Side-chain replacements in a nanobody against cytochrome b-c1 complex subunit 6

The target was cytochrome b-c1 complex subunit 6 from Onchocercidae: MMGDNDEVETQPLTVDEEEVMDSLIKFREECIAHTGKWKKLLDECTERVNSKAKTKESCHYEMVDYIQALDHCAMPKAFAALK

The starting nanobody, numbered sequentially rather than by an antibody scheme: EVQLVESGGGLVQPGGSLRLSCAASGRTLSGYAVAWFRQAPGQEREFVAGIVWQFDYTLYADSVRGRFTNSRDNSKNTLYLQMNSLRAEDTAVYYCAAYLLYRARDPDDRSLYAYWGQGTLVTVSS

The predicted pose of the binder on its target:
């Protein structure tokens, strides 16, 4: 069920969804300090890929890992703040 | 809602440079992926360069890597595209676009983008 409705992702957020995302964005900023090792890996990959004129390498997995680590810290805080 | 306004387009000779700006208002871009797309006459809109704002993660289409540089100014809520070594095939209307990054997705997928500017024309003529 989750992730099988890609059409919703291209629509503007509702007011309630914007409030959740505003909270999440705030707590992501606070949680950056806890994700340094994932950020280092993403930055190293980004520098490597962008130094090349052409490459098939992407930093997709590094980005996924970083966001997951960040939201592991941020998501509980964001939902708690909406109560 | 975020609103995007592009500027900086114009007429330039091959080999020249231009700098495009995409000023965002309404919301900060901190939670967004933001990208430049371009559309030449009779062609579909194609990805040029993108950034995941909060992480400063930047990626480029192969056709522009090494010639174009994304940069952001967080205090001005503005994305810049420095375009060097311009070629005739870079002629297009350039669009700034954004989507709210609520899960990990690569920012080169046009279908993710909910907010679009009105475009700025870049003409590279010999």
């Amino acid at each position: 069920m989750m992730g099988d409705n890609d059409e919703v992702e291209t629509q503007p957020l509702t007011v309630d969804e914007e409030e959740v995302m505003d909270s999440l964005i705030k707590f992501r900023e606070e949680c950056i300090a806890h994700t340094g090792k994932w950020k280092k890996l993403l930055d190293e990959c980004t520098e490597r890929v962008n130094s090349k004129a052409k490459t098939k390498e992407s930093c997709h997995y590094e980005m996924v890992d970083y966001i997951q680590a960040l939201d592991h810290c941020a998501m509980p805080k964001a939902f708690a703040a909406l109560k | 809602e975020v609103q995007l306004v592009e500027s900086g387009g114009g007429l330039v000779q091959p080999g020249g440079s231009l700098r495009l700006s995409c000023a965002a208002s309404g919301r900060t871009l901190s939670g967004y992926a933001v990208a430049w797309f371009r559309q030449a006459p009779g062609q579909e809109r194609e990805f040029v360069a993108g950034i995941v704002w909060q992480f400063d993660y930047t990626l480029y289409a192969d056709s522009v890597r090494g010639r174009f540089t994304n940069s952001r100014d967080n205090s001005k809520n503005t994305l810049y595209l420095q375009m060097n070594s311009l070629r005739a095939e870079d002629t297009a209307v350039y669009y700034c676009a954004a989507y709210l990054l609520y899960r990990a997705r690569d920012p080169d997928d046009r279908s993710l983008y909910a907010y679009w500017g009105q475009g700025t024309l870049v003409t590279v003529s010999s």

All structures and binding effects here were predicted from computer models, not measured.

Introducing Tyr57Lys, Thr58Leu and Tyr115Gln into the binder sharply decreased its predicted affinity. In CDR2, Tyr57 had rested against target Leu42, Thr46, Cys59 and Met63, and Thr58 had made a backbone hydrogen bond to target Asn50, while Tyr115 in CDR3 was peripheral. The mutant could not be placed reliably. Lysine may have suited that largely nonpolar patch poorly, but its effect was not isolated.

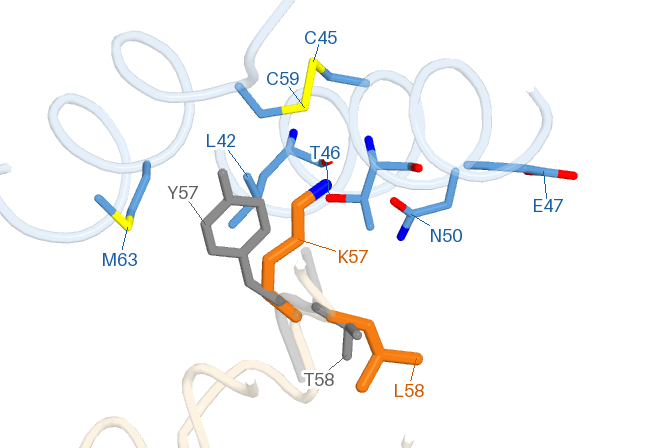
Tyr57Lys and Thr58Leu overlaid on the earlier pose, with old side chains gray, new ones orange, and target residues, including Leu42, Asn50 and Met63, blue. Dashes in these pictures mark polar contacts in a single prediction; a bond that most other predictions lack is treated as absent in the text.

The model said Gln54Lys with Leu112Thr greatly weakened the interface. Gln54 in CDR2 had hydrogen-bonded to target Glu29, whereas Leu112 in CDR3 only grazed target Glu9. Lysine near glutamate looked attractive on paper, yet no dependable binding mode emerged, and the contacts did not show why.

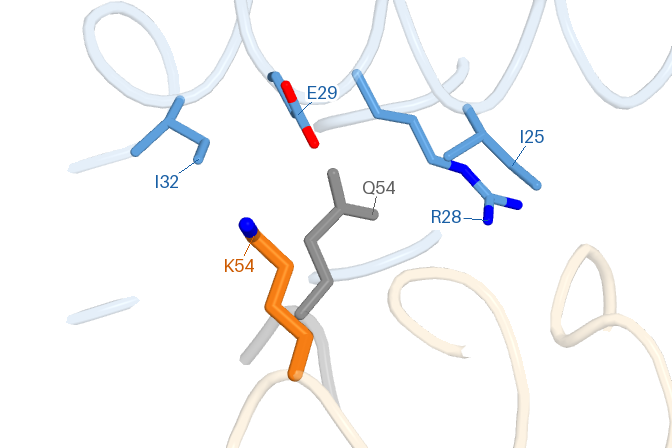
Gln54Lys near target Ile25, Arg28, Glu29 and Ile32.

The predicted effect of Ser30Leu, Tyr57His and Ser111Gln was strongly unfavorable. The serines, in CDR1 and CDR3, had been marginal contacts, so the smaller, more polar ring at binder position 57 was a reasonable suspect, though there was no trustworthy pose to check.

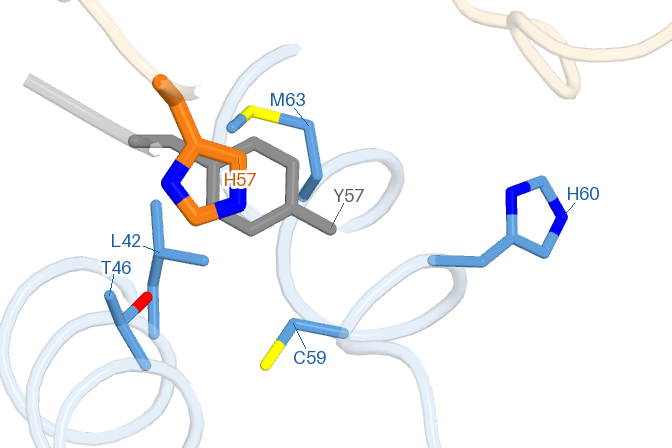
Tyr57His near target Leu42, Thr46, Cys59 and Met63.

Introducing Leu112Phe left predicted affinity about unchanged, and the starting design remained the current lead. The phenylalanine found no steady partner. Elsewhere, binder Pro107 gained contact with target Met63, while binder Gln54 lost its hydrogen bond.

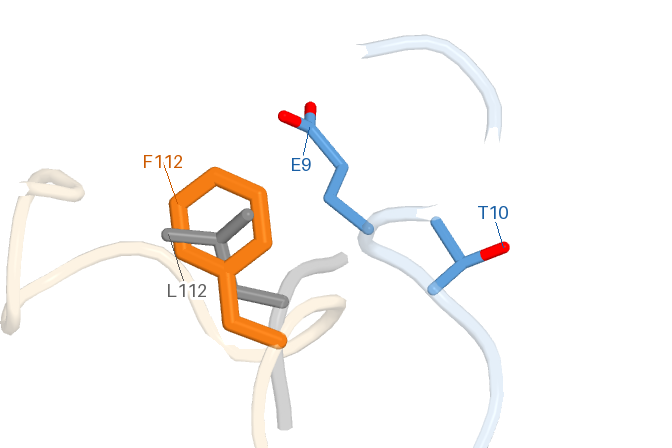
Leu112Phe near target Glu9 and Thr10.

According to the model, Tyr57Ile greatly strengthened the interface, and this mutant became the current lead. Isoleucine sat against target Leu42 and Tyr66, and the pose shifted. Binder Val52, Gln54 and Phe55 gained contacts with target Met63, Ile25 and Arg28, respectively. Phe55 left target Tyr66, and backbone hydrogen bonds to target Lys39 and Asn50 disappeared. A compact, fully nonpolar side chain probably let CDR2 settle better against the helices.

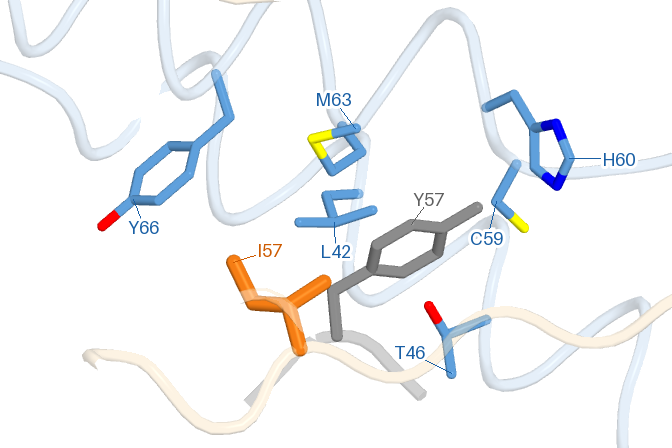
Tyr57Ile near target Leu42, Met63 and Tyr66.

For Arg27Ile with Tyr115Gly, the computed effect was highly unfavorable. Arg27 in CDR1 had formed a salt bridge with target Glu18, which isoleucine could not supply, while binder Tyr115 only brushed target Pro12. With no reliable pose, the lost charge and a glycine-loosened CDR3 both remained possible causes.

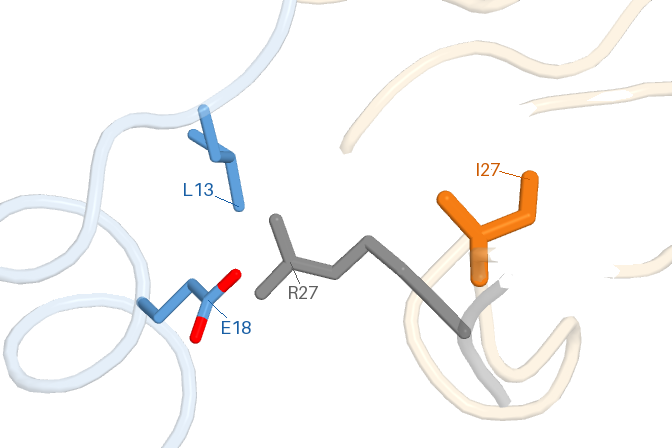
Arg27Ile overlaid on the earlier pose, near target Leu13 and Glu18.

Putting Gly31Tyr into the binder cut its predicted affinity steeply. This CDR1 glycine had lain just within reach of target Met21 and Ile25. The mutant had no convincing placement, perhaps because there was no room for a ring.

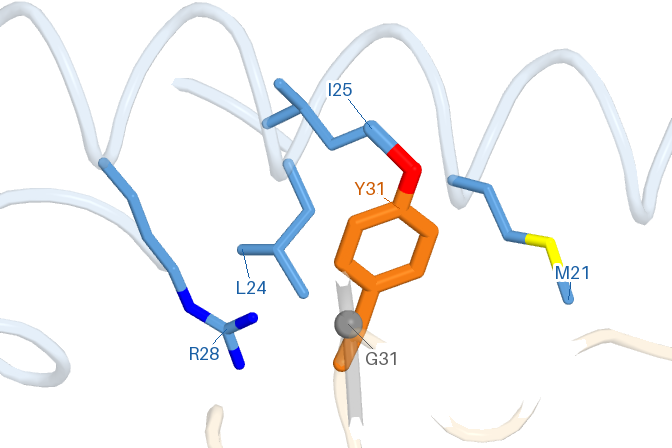
Gly31Tyr near target Met21, Leu24, Ile25 and Arg28.

The model said Arg103Asn, Arg105Leu and Leu112Asn, all in CDR3, weakened the interface severely. Binder positions 103 and 112 had little or no contact before or after. Arg105 had skimmed target Met63 and Val64, whereas leucine pressed against target Val64, Ile67 and Gln68. Binder Ala104 lost its own contacts with Val64 and Ile67, so the leucine may simply have displaced its neighbor. Removing two positive charges against an acidic target could also have hurt.

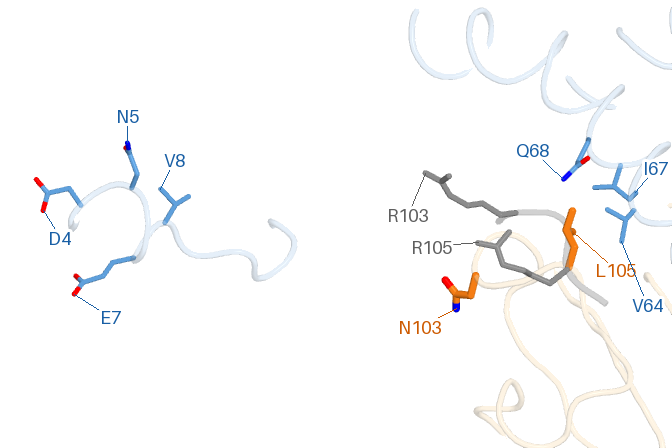
Arg105Leu and Arg103Asn, shown with target Asp4, Glu7, Val64, Ile67 and Gln68.

Leu59Gly came out as very unfavorable for predicted binding. Leu59 in CDR2 had covered target Cys59, His60 and Met63. Removing the side chain presumably sacrificed that packing and added flexibility, and the pose became uncertain.

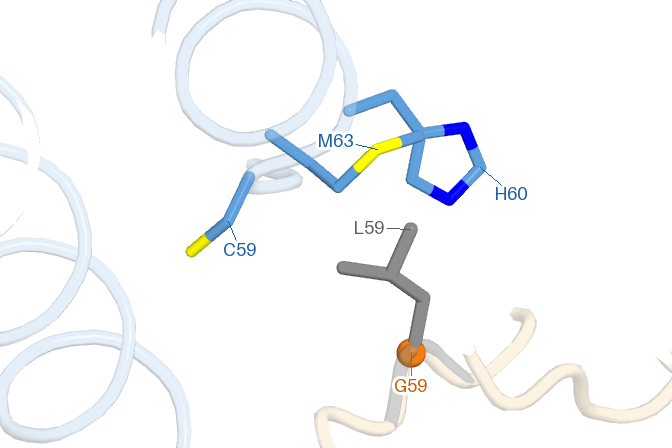
Leu59Gly overlaid on the earlier pose, near target Cys59, His60 and Met63.

Introducing Pro107Lys greatly decreased the expected affinity. This CDR3 proline had leaned on target Met63, and the mutant found no well-defined pose. A flexible, charged lysine plausibly cost both a nonpolar contact and some of the loop's rigidity.

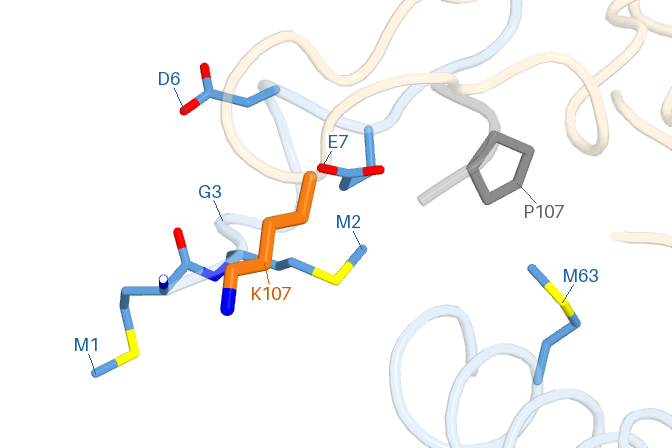
Pro107Lys overlaid on the earlier pose, with target Asp6, Glu7 and Met63.

In the model, Phe55Asp with Ser111Thr left the interface much weaker. Phe55 in CDR2 had nestled among target Arg28, Ile32, Ile67 and Leu70, while binder Ser111 hardly reached target Thr10. No credible placement resulted. Putting a small acid into that mostly hydrophobic site was the likelier cause, despite the nearby arginine, though it was not tested alone.

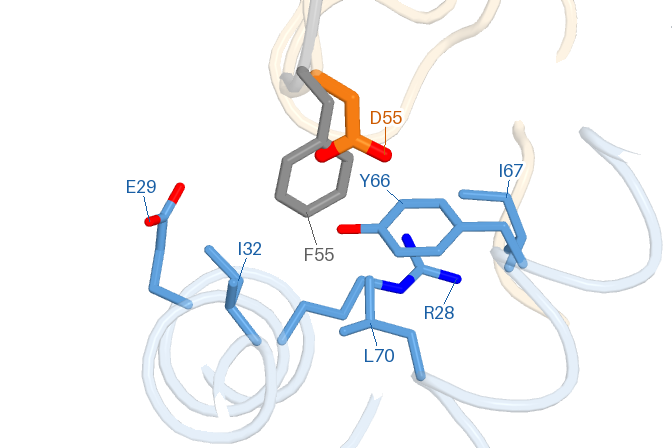
Phe55Asp overlaid on the earlier pose, near target Arg28, Ile32, Ile67 and Leu70.

The computed effect of Leu100Met with Asp108Gln was favorable, and both CDR3 replacements entered the current lead. Leu100 had touched target Leu13 and Met21, whereas methionine lay along target Glu17. Asp108 had rested on target His60, and glutamine only grazed it and target Ser58. Binder Ala104 gained target Gln68, and binder Ile57 took over target Met63 from binder Leu59. These exchanges did not clearly explain the gain or assign it to either replacement.

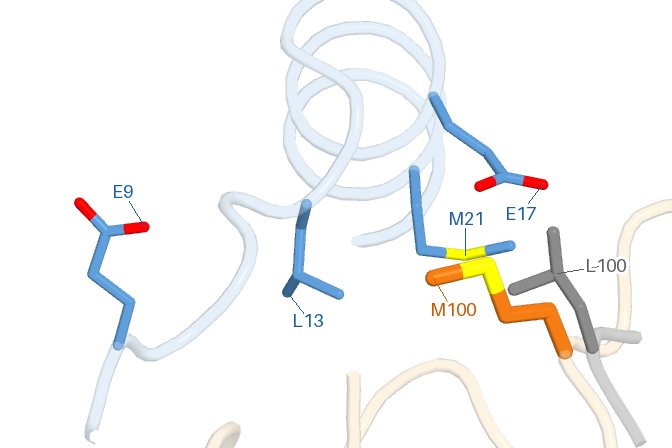
Leu100Met near target Leu13, Glu17 and Met21.

Adding Asp106Gly to the binder decreased its predicted affinity. The CDR3 aspartate had sat against target His60, while glycine made only faint contact with target Met63 and Val64. Binder Gln108 moved onto His60, but apparently could not make up for the missing side chain or a looser loop.

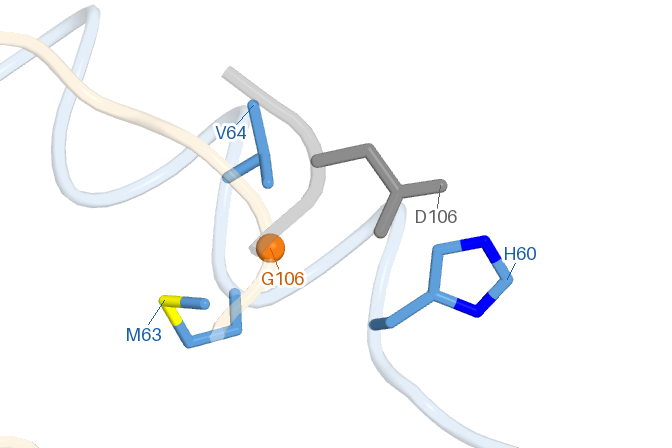
Asp106Gly near target His60, Met63 and Val64.

The model said Ala33Val, Tyr102Leu and Leu112Asn together strengthened the interface, making this mutant the current lead. In CDR3, Leu102 kept tyrosine's packing against target Glu17, Val20 and Met21 but lacked its hydrogen bond to the Glu17 backbone. Binder positions 33, in CDR1, and 112 had no stable target contact either way. Binder Tyr32, Met100 and Leu101 gained packing with target Met21, Glu18 and Arg28, respectively, while binder Ser30, Phe55 and Ile57 lost target Ile25, Ile67 and Met63. The smaller leucine may have let the loops sit closer to the first helix, although Val33 or Asn112 could have acted indirectly.

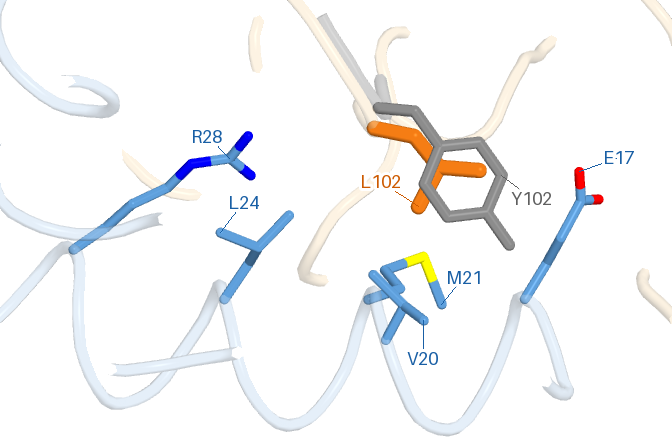
Tyr102Leu near target Glu17, Val20 and Met21.

For Val52Asn, Leu102Met and Ala104Met, the predicted effect was strongly unfavorable. Val52 in CDR2 had contacted target Met63, binder Leu102 the patch around target Val20, and binder Ala104 target Val64, Ile67 and Gln68. A polar group at 52 or crowding at 104 could have been responsible, but the pose was too uncertain to tell.

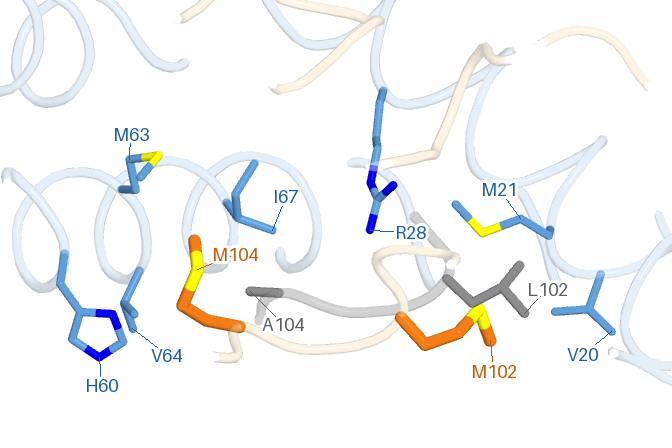
Ala104Met and Leu102Met near target Val20, Met21, Val64 and Ile67.

Introducing Arg27Gly, Val52Pro and Leu102Lys lowered the computed affinity. Glycine gave up Arg27's salt bridges to target Glu18 and Asp22, while proline kept valine's contact with target Met63. Binder Lys102 formed a salt bridge with target Glu17 and touched target Leu13 and Met21, but left Val20. Binder Tyr32 and Gln54 also lost packing on that helix. The new salt bridge and some added contacts from binder Phe55 and Ile57 seemingly did not repay those losses.

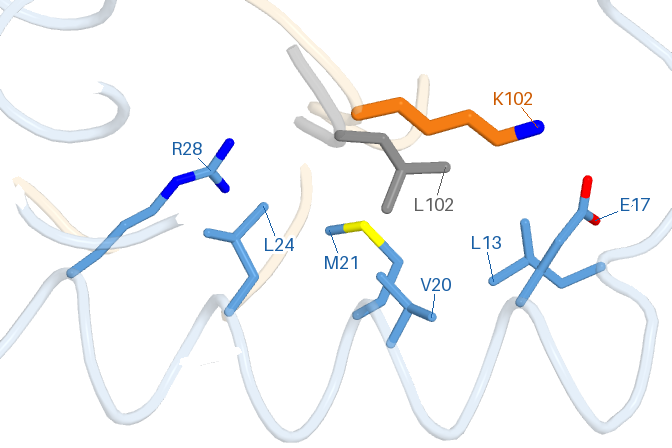
Leu102Lys near target Leu13, Glu17, Val20 and Met21.

The best design overall carried Ala33Val, Tyr57Ile, Leu100Met, Tyr102Leu, Asp108Gln and Leu112Asn, and was predicted to bind far better than the start: EVQLVESGGGLVQPGGSLRLSCAASGRTLSGYVVAWFRQAPGQEREFVAGIVWQFDITLYADSVRGRFTNSRDNSKNTLYLQMNSLRAEDTAVYYCAAYMLLRARDPQDRSNYAYWGQGTLVTVSS

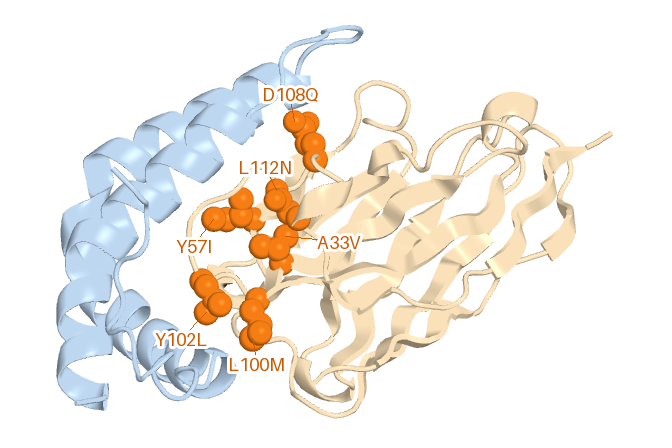
The final complex, with the target pale blue, the binder pale orange, and side chains that differ from the start as orange spheres.

Against this target, the predictions favored a largely nonpolar CDR2 face: Val52 on target Met63, Phe55 among target Arg28, Ile32 and Leu70, Leu59 on target Cys59 and His60, and, with the clearest evidence, a compact Ile57 on target Leu42 and Tyr66. In CDR3 they favored Asp106 by target His60 and Pro107 on target Met63. Combined mutants gave less direct support to nonpolar Met100 and Leu102 along target Glu17 and Met21, a small Ala104 against target Val64 and Ile67, and Gln108 hydrogen-bonding to target Ser58 and His60. The same held for a positive Arg27 facing target Glu18 and Asp22, and a neutral, polar Gln54 at target Glu29. The models disfavored bulk at binder position 31, glycine at 59 or 106, lysine at 107, and probably charge at 55 or 57.